# Reading the interface of a HypA minibinder

Let us begin with a phenylalanine. It projects from a helix of our target, the hydrogenase maturation factor HypA from Chloroflexota, and an 81-residue minibinder gathers its own helices around the ring. The site extends from there across the target's first helix to the edge of a β-sheet. Every structure and binding effect here is computed, and none is measured.

Target sequence: MHEYSITESLLSLALEKASEARAGKITRINLVVGELAGVVGECVQFYFDAISQETIARGARLSFEMRPTKVRCQKCQTVFSPDGHDWSCPGCREMAVEIVSGRECFMESIEVE

Starting binder: SQRIRPPKDEQELEEGFRRHPISVAGFLERLLRKFRGGPTAALKAETLFLLRRMLDNEEDEEDKALIREAIREVEEEPLNN

Structure prediction before any mutation:
Amino acid sequence: MHEYSITESLLSLALEKASEARAGKITRINLVVGELAGVVGECVQFYFDAISQETIARGARLSFEMRPTKVRCQKCQTVFSPDGHDWSCPGCREMAVEIVSGRECFMESIEVE
Amino acid sequence: SQRIRPPKDEQELEEGFRRHPISVAGFLERLLRKFRGGPTAALKAETLFLLRRMLDNEEDEEDKALIREAIREVEEEPLNN
């Protein structure tokens, strides 16, 4: 996952939405990031501070909501959170699982003035 | 203040999704402006970590060269006393 590209995308989207609302300043950007997305929030904040300086997003605080990894057993359909490196189903021990949560990377909302 | 929620189909942040693209050169220039003026040792270390991560993820050789140059510049910038 490239934090630099994600940061450019979030700034672009935030500016677009603020402009559509005719806002004069963005004060907060609320992000949802899954454990499996490979995104380091501190890197995103650092890149964001650098590229937002000449925009109405300057100084906005990034808020990160972390989403846990959830998988579904393909044999018995049980949804569970894998324990570290053990991804086997707790009910039937099947290793064939489908990821149903943990890959998120999206801007849920912005707060503006 | 107001909270704005984009439509669900517009919320996703994917690699390469940009509406106001910024070149690697432009990004590095903006990043280094924050750095100049005698960084603390902590800011220097954090900046080098982030630049090296950016370099590791970059595939374009011309952009890699720009990132390497930025790393050298940060390494050579005197610390704020």

Each step makes one or two swaps in the reference, meaning the best design so far.

## The sheet edge and the helical face

We open with R3K/P6L. In the binder's strand, R3 forms a salt bridge with target E108, hydrogen-bonds to S109 and lies against S109 and E111. P6, in the following loop, rests on target K17 and M107.

Computed binding holds level, and the reference stays. K3 gives up the salt bridge and hydrogen bond, while L6 adds contacts with target L13, E108 and S109 and pairs its backbone with E108. A loss and a gain may be cancelling.

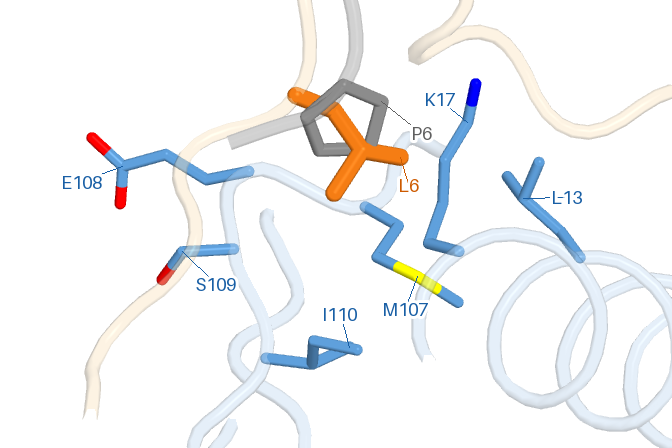
P6L beside target L13, K17, M107, E108, S109 and I110, with the old side chain gray, the new one orange and target residues blue. The close-ups each come from a single predicted structure, whose polar contacts are dashed; the text counts only contacts that most of the models share.

Next comes R18V/F27Y. R18, in the binder's first helix, makes a salt bridge with target E8. F27, in its second, sits among target Y4, Y47 and I51.

The pair underperforms in silico and is dropped. The variant cannot be placed reliably, so we can only infer a cause: valine removes a charge pair, and tyrosine brings a hydroxyl into a largely hydrophobic patch.

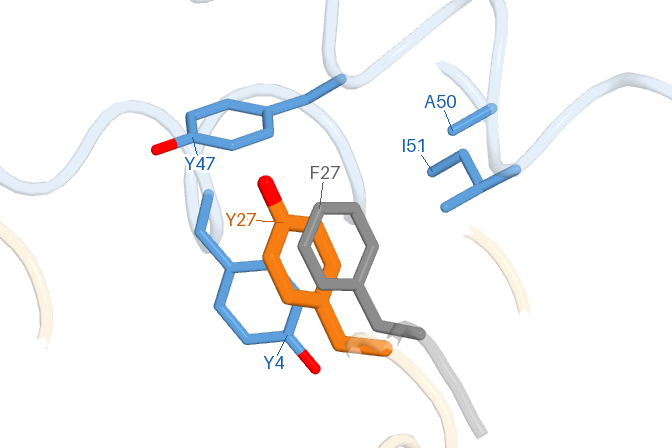
F27Y, laid onto the earlier design's pose, with target Y4, Y47, A50 and I51.

L13F/F27Y combines that tyrosine with another swap in the first helix. Binder L13 nestles among target I6, S9, L10, C105 and F106, and its backbone bonds to that of C105.

The result is a predicted loss, again with no trustworthy pose, and we keep the start. F27Y is common to both losses but is never tested alone, and a bulky ring at position 13 could also contribute.

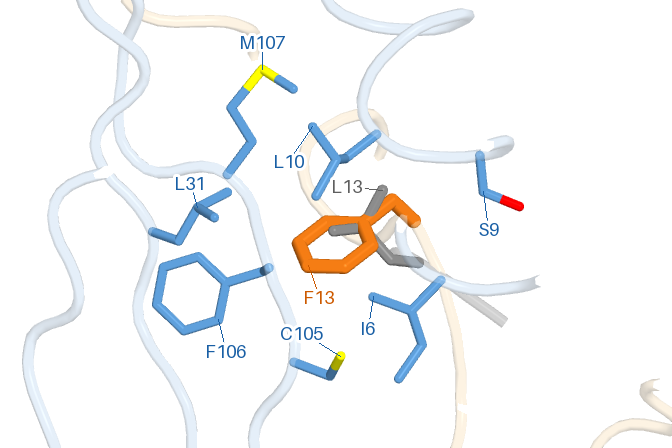
L13F with target I6, S9, L10, L31, C105, F106 and M107.

## In and around the binder's first helix

F17Q replaces a ring on the first helix that only grazes target S9.

Predicted binding is essentially unchanged, so F17 stays. Glutamine grazes the same serine, which suggests that the position contributes little in this design.

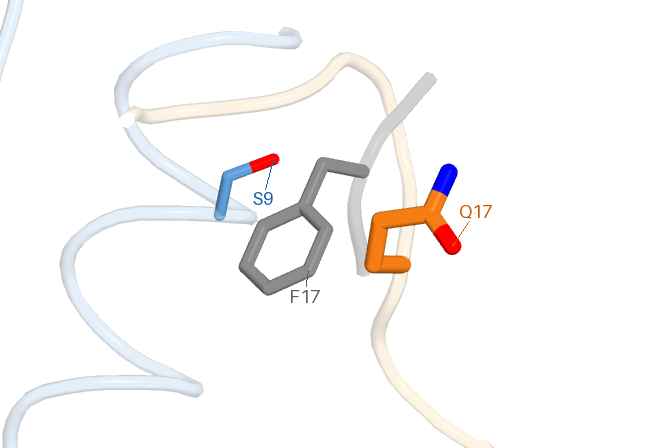
F17Q next to target S9.

E12S sits in the loop just before that helix, where the glutamate brushes target C105 and F106.

Computed binding goes up, and this becomes the reference. Serine touches those residues just as lightly. Elsewhere, binder F17 settles against target S5, while binder R53 loses its packing with target E3 and its hydrogen bond to G38. These contacts do not readily explain the gain, though shedding a negative charge near an acidic target may help.

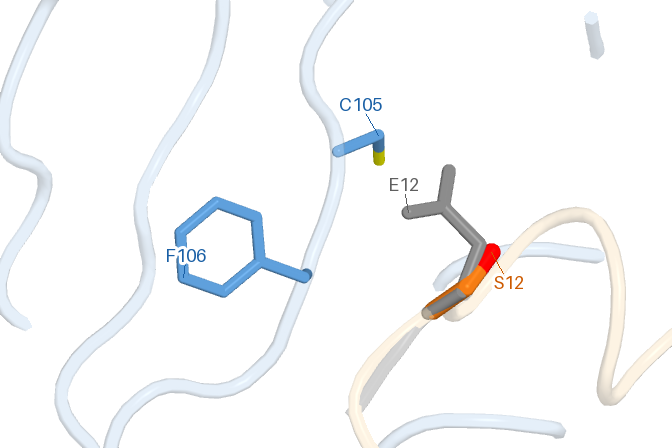
E12S beside target C105 and F106.

With E14D we shorten a side chain of the first helix that leans on target M1.

This step brings a predicted loss, and glutamate is retained. Aspartate still reaches M1, but the backbone hydrogen bond between binder L13 and target S9 disappears. Since the charge is the same, shorter reach or altered helix geometry is the likelier cause.

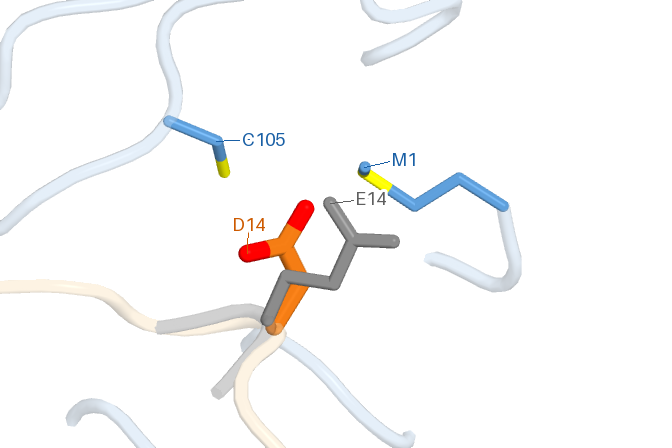
E14D with target M1 and C105.

## Across the helical face

Now consider L13P/E46I. Binder L13 lies between the target's first helix and its sheet, with backbone hydrogen bonds to S9 and C105. E46, on the binder's third helix, touches target F46, our opening phenylalanine.

Computed binding drops sharply, no dependable pose emerges, and neither swap is kept. Proline is the natural suspect, because it lacks the amide hydrogen that a backbone donates and cannot fill a leucine's space. The paired swap leaves that unproven.

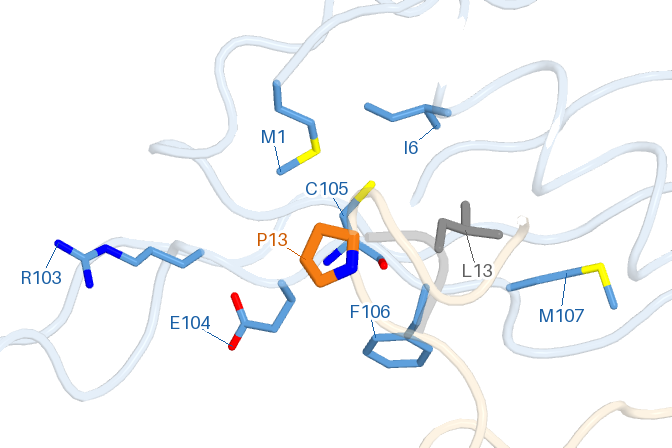
L13P, laid onto the earlier design's pose, with target M1, I6, R103, E104, C105, F106 and M107.

R53K/E58L takes us to the end of the third helix and the loop beyond. R53 forms a salt bridge with target E3, and E58 hydrogen-bonds to target Y4.

We see a large predicted loss, so the reference stands. The pose is too uncertain to read. Lysine preserves the charge but lacks arginine's reach and forked hydrogen-bonding group, which may matter here, although we cannot separate its effect from the leucine's.

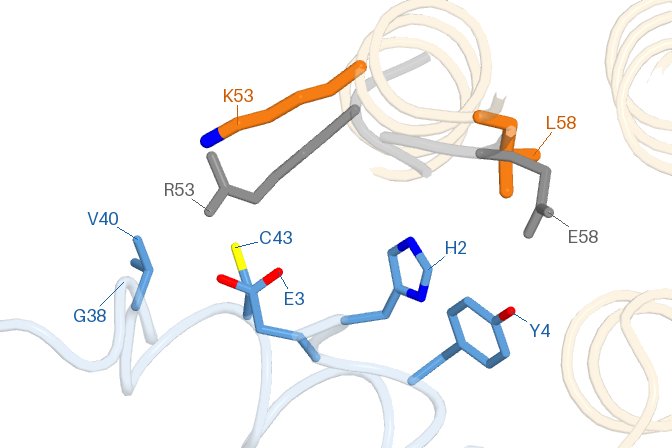
R53K/E58L, laid onto the earlier design's pose, with target H2, E3, Y4, G38, V40 and C43.

In I22P/E46K, the isoleucine belongs to the loop between the binder's first two helices and contacts target Y4 and E8. The glutamate is the one lying on target F46.

This variant outperforms the reference in silico and replaces it. P22 keeps contact with target E8, K46 still lies on F46, and binder F27 now reaches E8 too. Proline may stiffen the loop, and lysine may suit the acidic surroundings while offering its hydrocarbon stem to the ring. Either could be responsible.

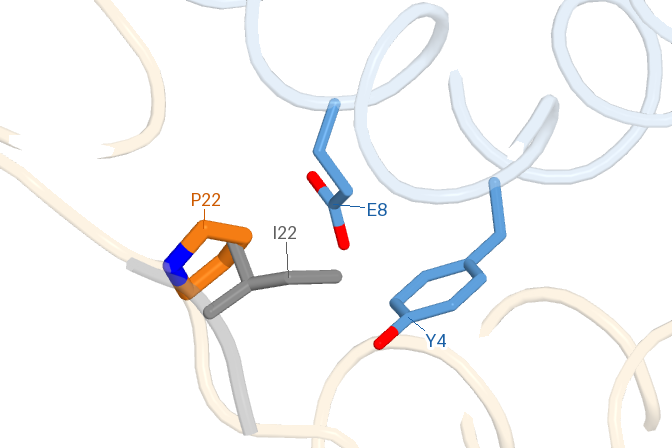
I22P with target Y4 and E8.

## Around the rim and along the strand

P7W alters the loop after the binder's strand, where proline makes only glancing contact with target K17.

Computed binding falls steeply, and P7 remains. Tryptophan finds no stable partner, and binder Q11 loses its packing against target M107. The proline probably serves to shape the loop, so a residue can matter while scarcely touching the target.

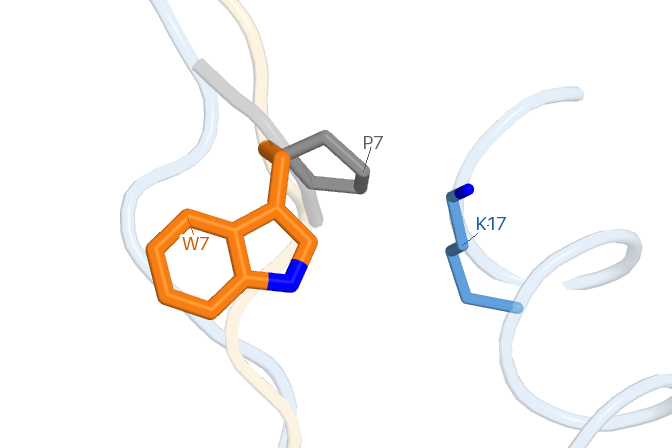
P7W near target K17.

V24W/N57H changes two residues facing the target's N-terminus. V24, on the second helix, touches target Y4. N57, on the third, lies against target H2 and makes a backbone hydrogen bond with it.

The variant underperforms by a wide margin in silico and is set aside. W24 still meets Y4, as binder P22 now does, but H57 has no lasting contact. Backbone hydrogen bonds from binder L13 and L50 to target S9 and Y47 vanish, along with binder F27's contact with E8. One or both larger side chains may be nudging the helices out of position.

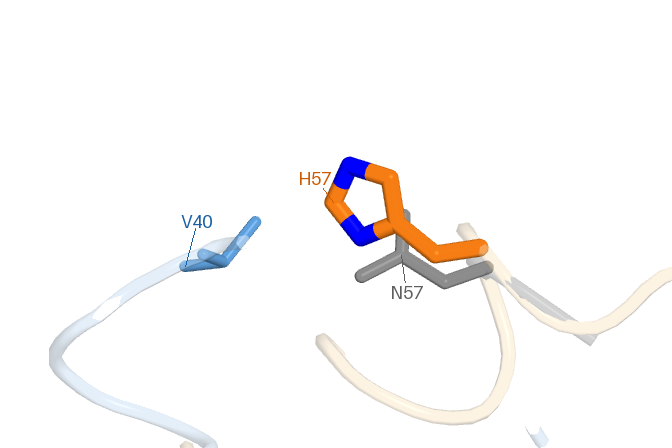
N57H, with the old binder laid onto the new pose and target V40 drawn.

Now take Q11V/L13F. Q11, in the loop, lies on target F106 and M107 and pairs its backbone with M107. Binder L13 contacts target S9, L10, C105 and F106, with backbone bonds to S9 and C105.

The predicted loss is large, and we carry neither forward. V11 holds on to M107 but leaves F106. F13 reaches target M1, I6 and L31, yet loses both backbone bonds. Despite a new salt bridge from binder R19 to target E16, the trade seems poor, perhaps because the ring fits only by displacing the backbone. That would agree with the earlier L13F variant, though neither isolates the swap.

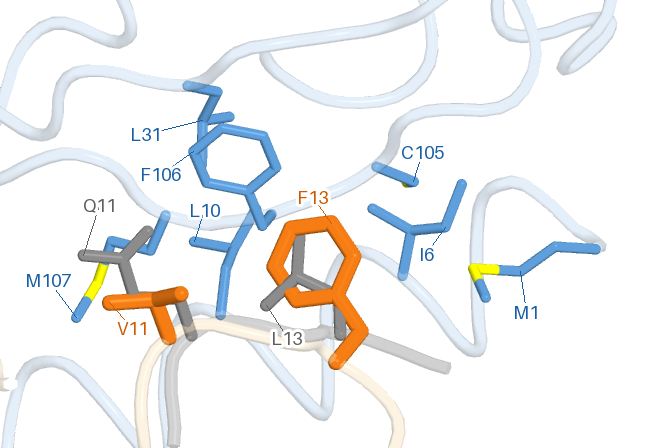
Q11V/L13F with target M1, I6, L10, L31, C105, F106 and M107.

I4P/P6I returns us to the strand. I4 packs against target A21, I110 and V112 and pairs its backbone with I110, while P6 rests on target K17 and M107.

Computed binding goes far down, leaving the reference in place. The strand slips by two residues: I6 takes over the former contacts of I4, and P4 bonds to target V112 in place of binder Q2. Binder R3 loses its polar links to target E108 and S109, while R5 picks up E111. Proline is a poor strand residue, and together with a new isoleucine nearby it plausibly encourages this shifted register.

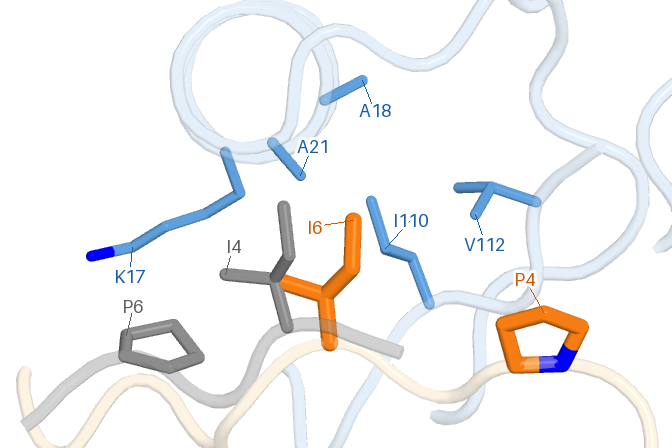
I4P/P6I, with the old binder laid onto the new pose, beside target K17, A18, A21, I110 and V112.

## The target's first helix and its chain ends

G16Y/E58I involves a glycine in the binder's first helix that scarcely meets target S9, and the loop glutamate that hydrogen-bonds to target Y4.

Here we get a large predicted gain and a new reference. Y16 lies along target S9, S12 and L13 and hydrogen-bonds to E16, while I58 packs against Y4. Binder L13 gains target M1 and binder F17 gains Y4, although the backbone bonds to target S9 and H2 are lost. Tyrosine appears to fill vacant space, and replacing glycine may steady the helix, but the credit belongs to the pair.

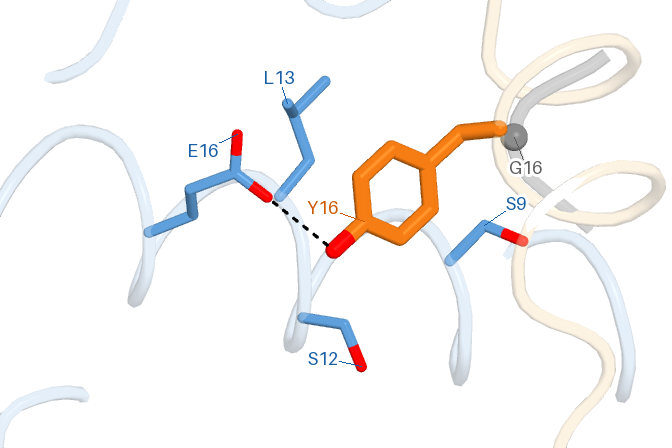
G16Y with target S9, S12, L13 and E16.

F17R/G37K adds two positive charges. By now F17 contacts target M1, Y4 and S5, whereas G37, in a loop, has no consistent partner.

In silico it is a draw, and the reference is unchanged. R17 keeps M1 and S5 but lets go of Y4, and new packing appears elsewhere, including binder R53 against target E3. As with glutamine earlier, position 17 seems tolerant of a polar side chain.

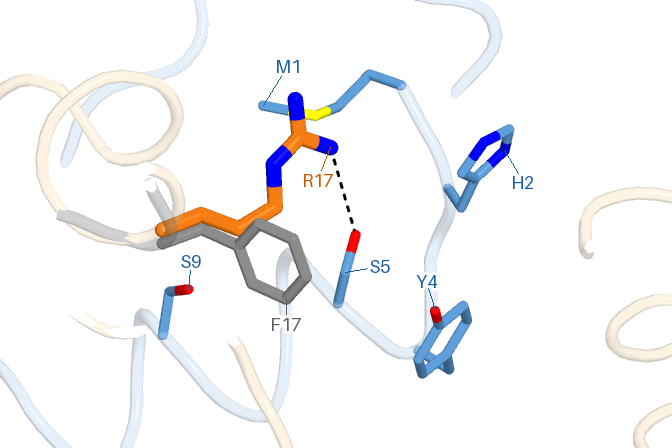
F17R with target M1, H2, Y4, S5 and S9.

Q2I/N57G acts at opposite ends of the site. Q2, in the strand, pairs its backbone with target V112, and N57 rests against target H2.

Computed binding hardly moves, and the swaps are not adopted. I2 keeps the same pairing, and G57 makes a backbone hydrogen bond to H2. Both positions can apparently work through the main chain, with little need for the original side chains.

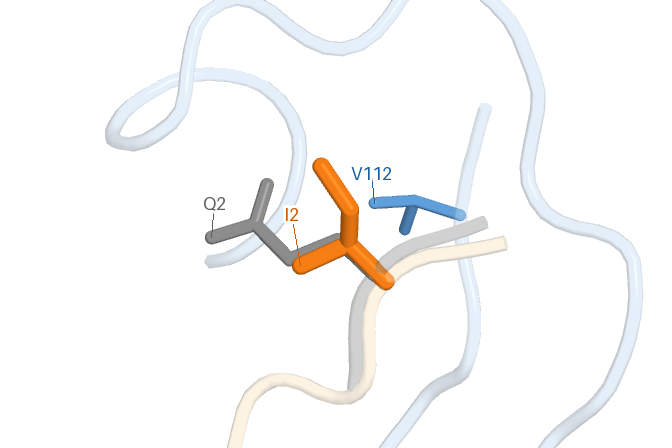
Q2I beside target V112.

## What this target asks of a binder

The best design is E12S/G16Y/I22P/E46K/E58I, which far outperforms the start in silico.

Final binder: SQRIRPPKDEQSLEEYFRRHPPSVAGFLERLLRKFRGGPTAALKAKTLFLLRRMLDNIEDEEDKALIREAIREVEEEPLNN

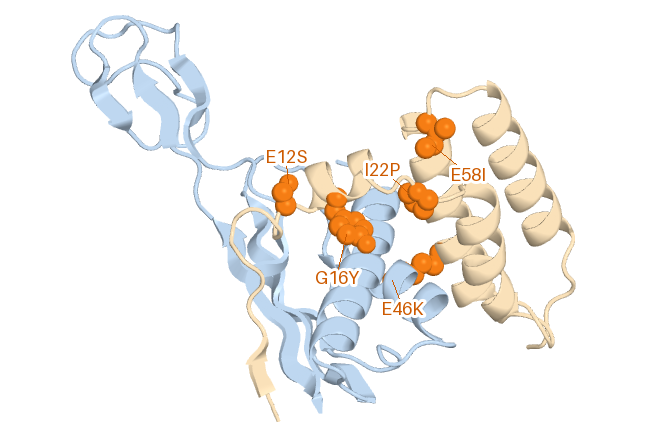
The final complex, with the target pale blue, the binder pale orange and side chains that differ from the start as orange spheres.

Along the sheet, the predictions favor a binder strand held in register, with Q2 and I4 pairing with target V112 and I110. Position 4 suits a branched hydrophobe, arginines at 3 and 5 meet target E108, and proline is preferred to tryptophan at 7. Binder Q11 and L13 continue the backbone pairing at target M107 and C105, with leucine the favored fit at 13 and glutamate preferred to aspartate at 14.

On the helical face, they favor hydrophobic side chains at binder positions 24, 27, 31, 50, 54 and 58, covering target Y4, F46 and Y47, and a tyrosine at 16 lying along the target's first helix. Positive charges line the acidic border: in the final model, binder R30, R33, K46 and R53 pair with target E8, E54, E42 and E3, respectively. Serine suits position 12, proline is accommodated at 22, and positions 2, 17 and 37 appear permissive.

The predictions argue against proline at 4 or 13, and against extra bulk at 13, 24, 27 or 57, although those warnings all come from paired swaps. Overall, they favor adding contact where there is room while preserving the backbone pairing along the target's sheet.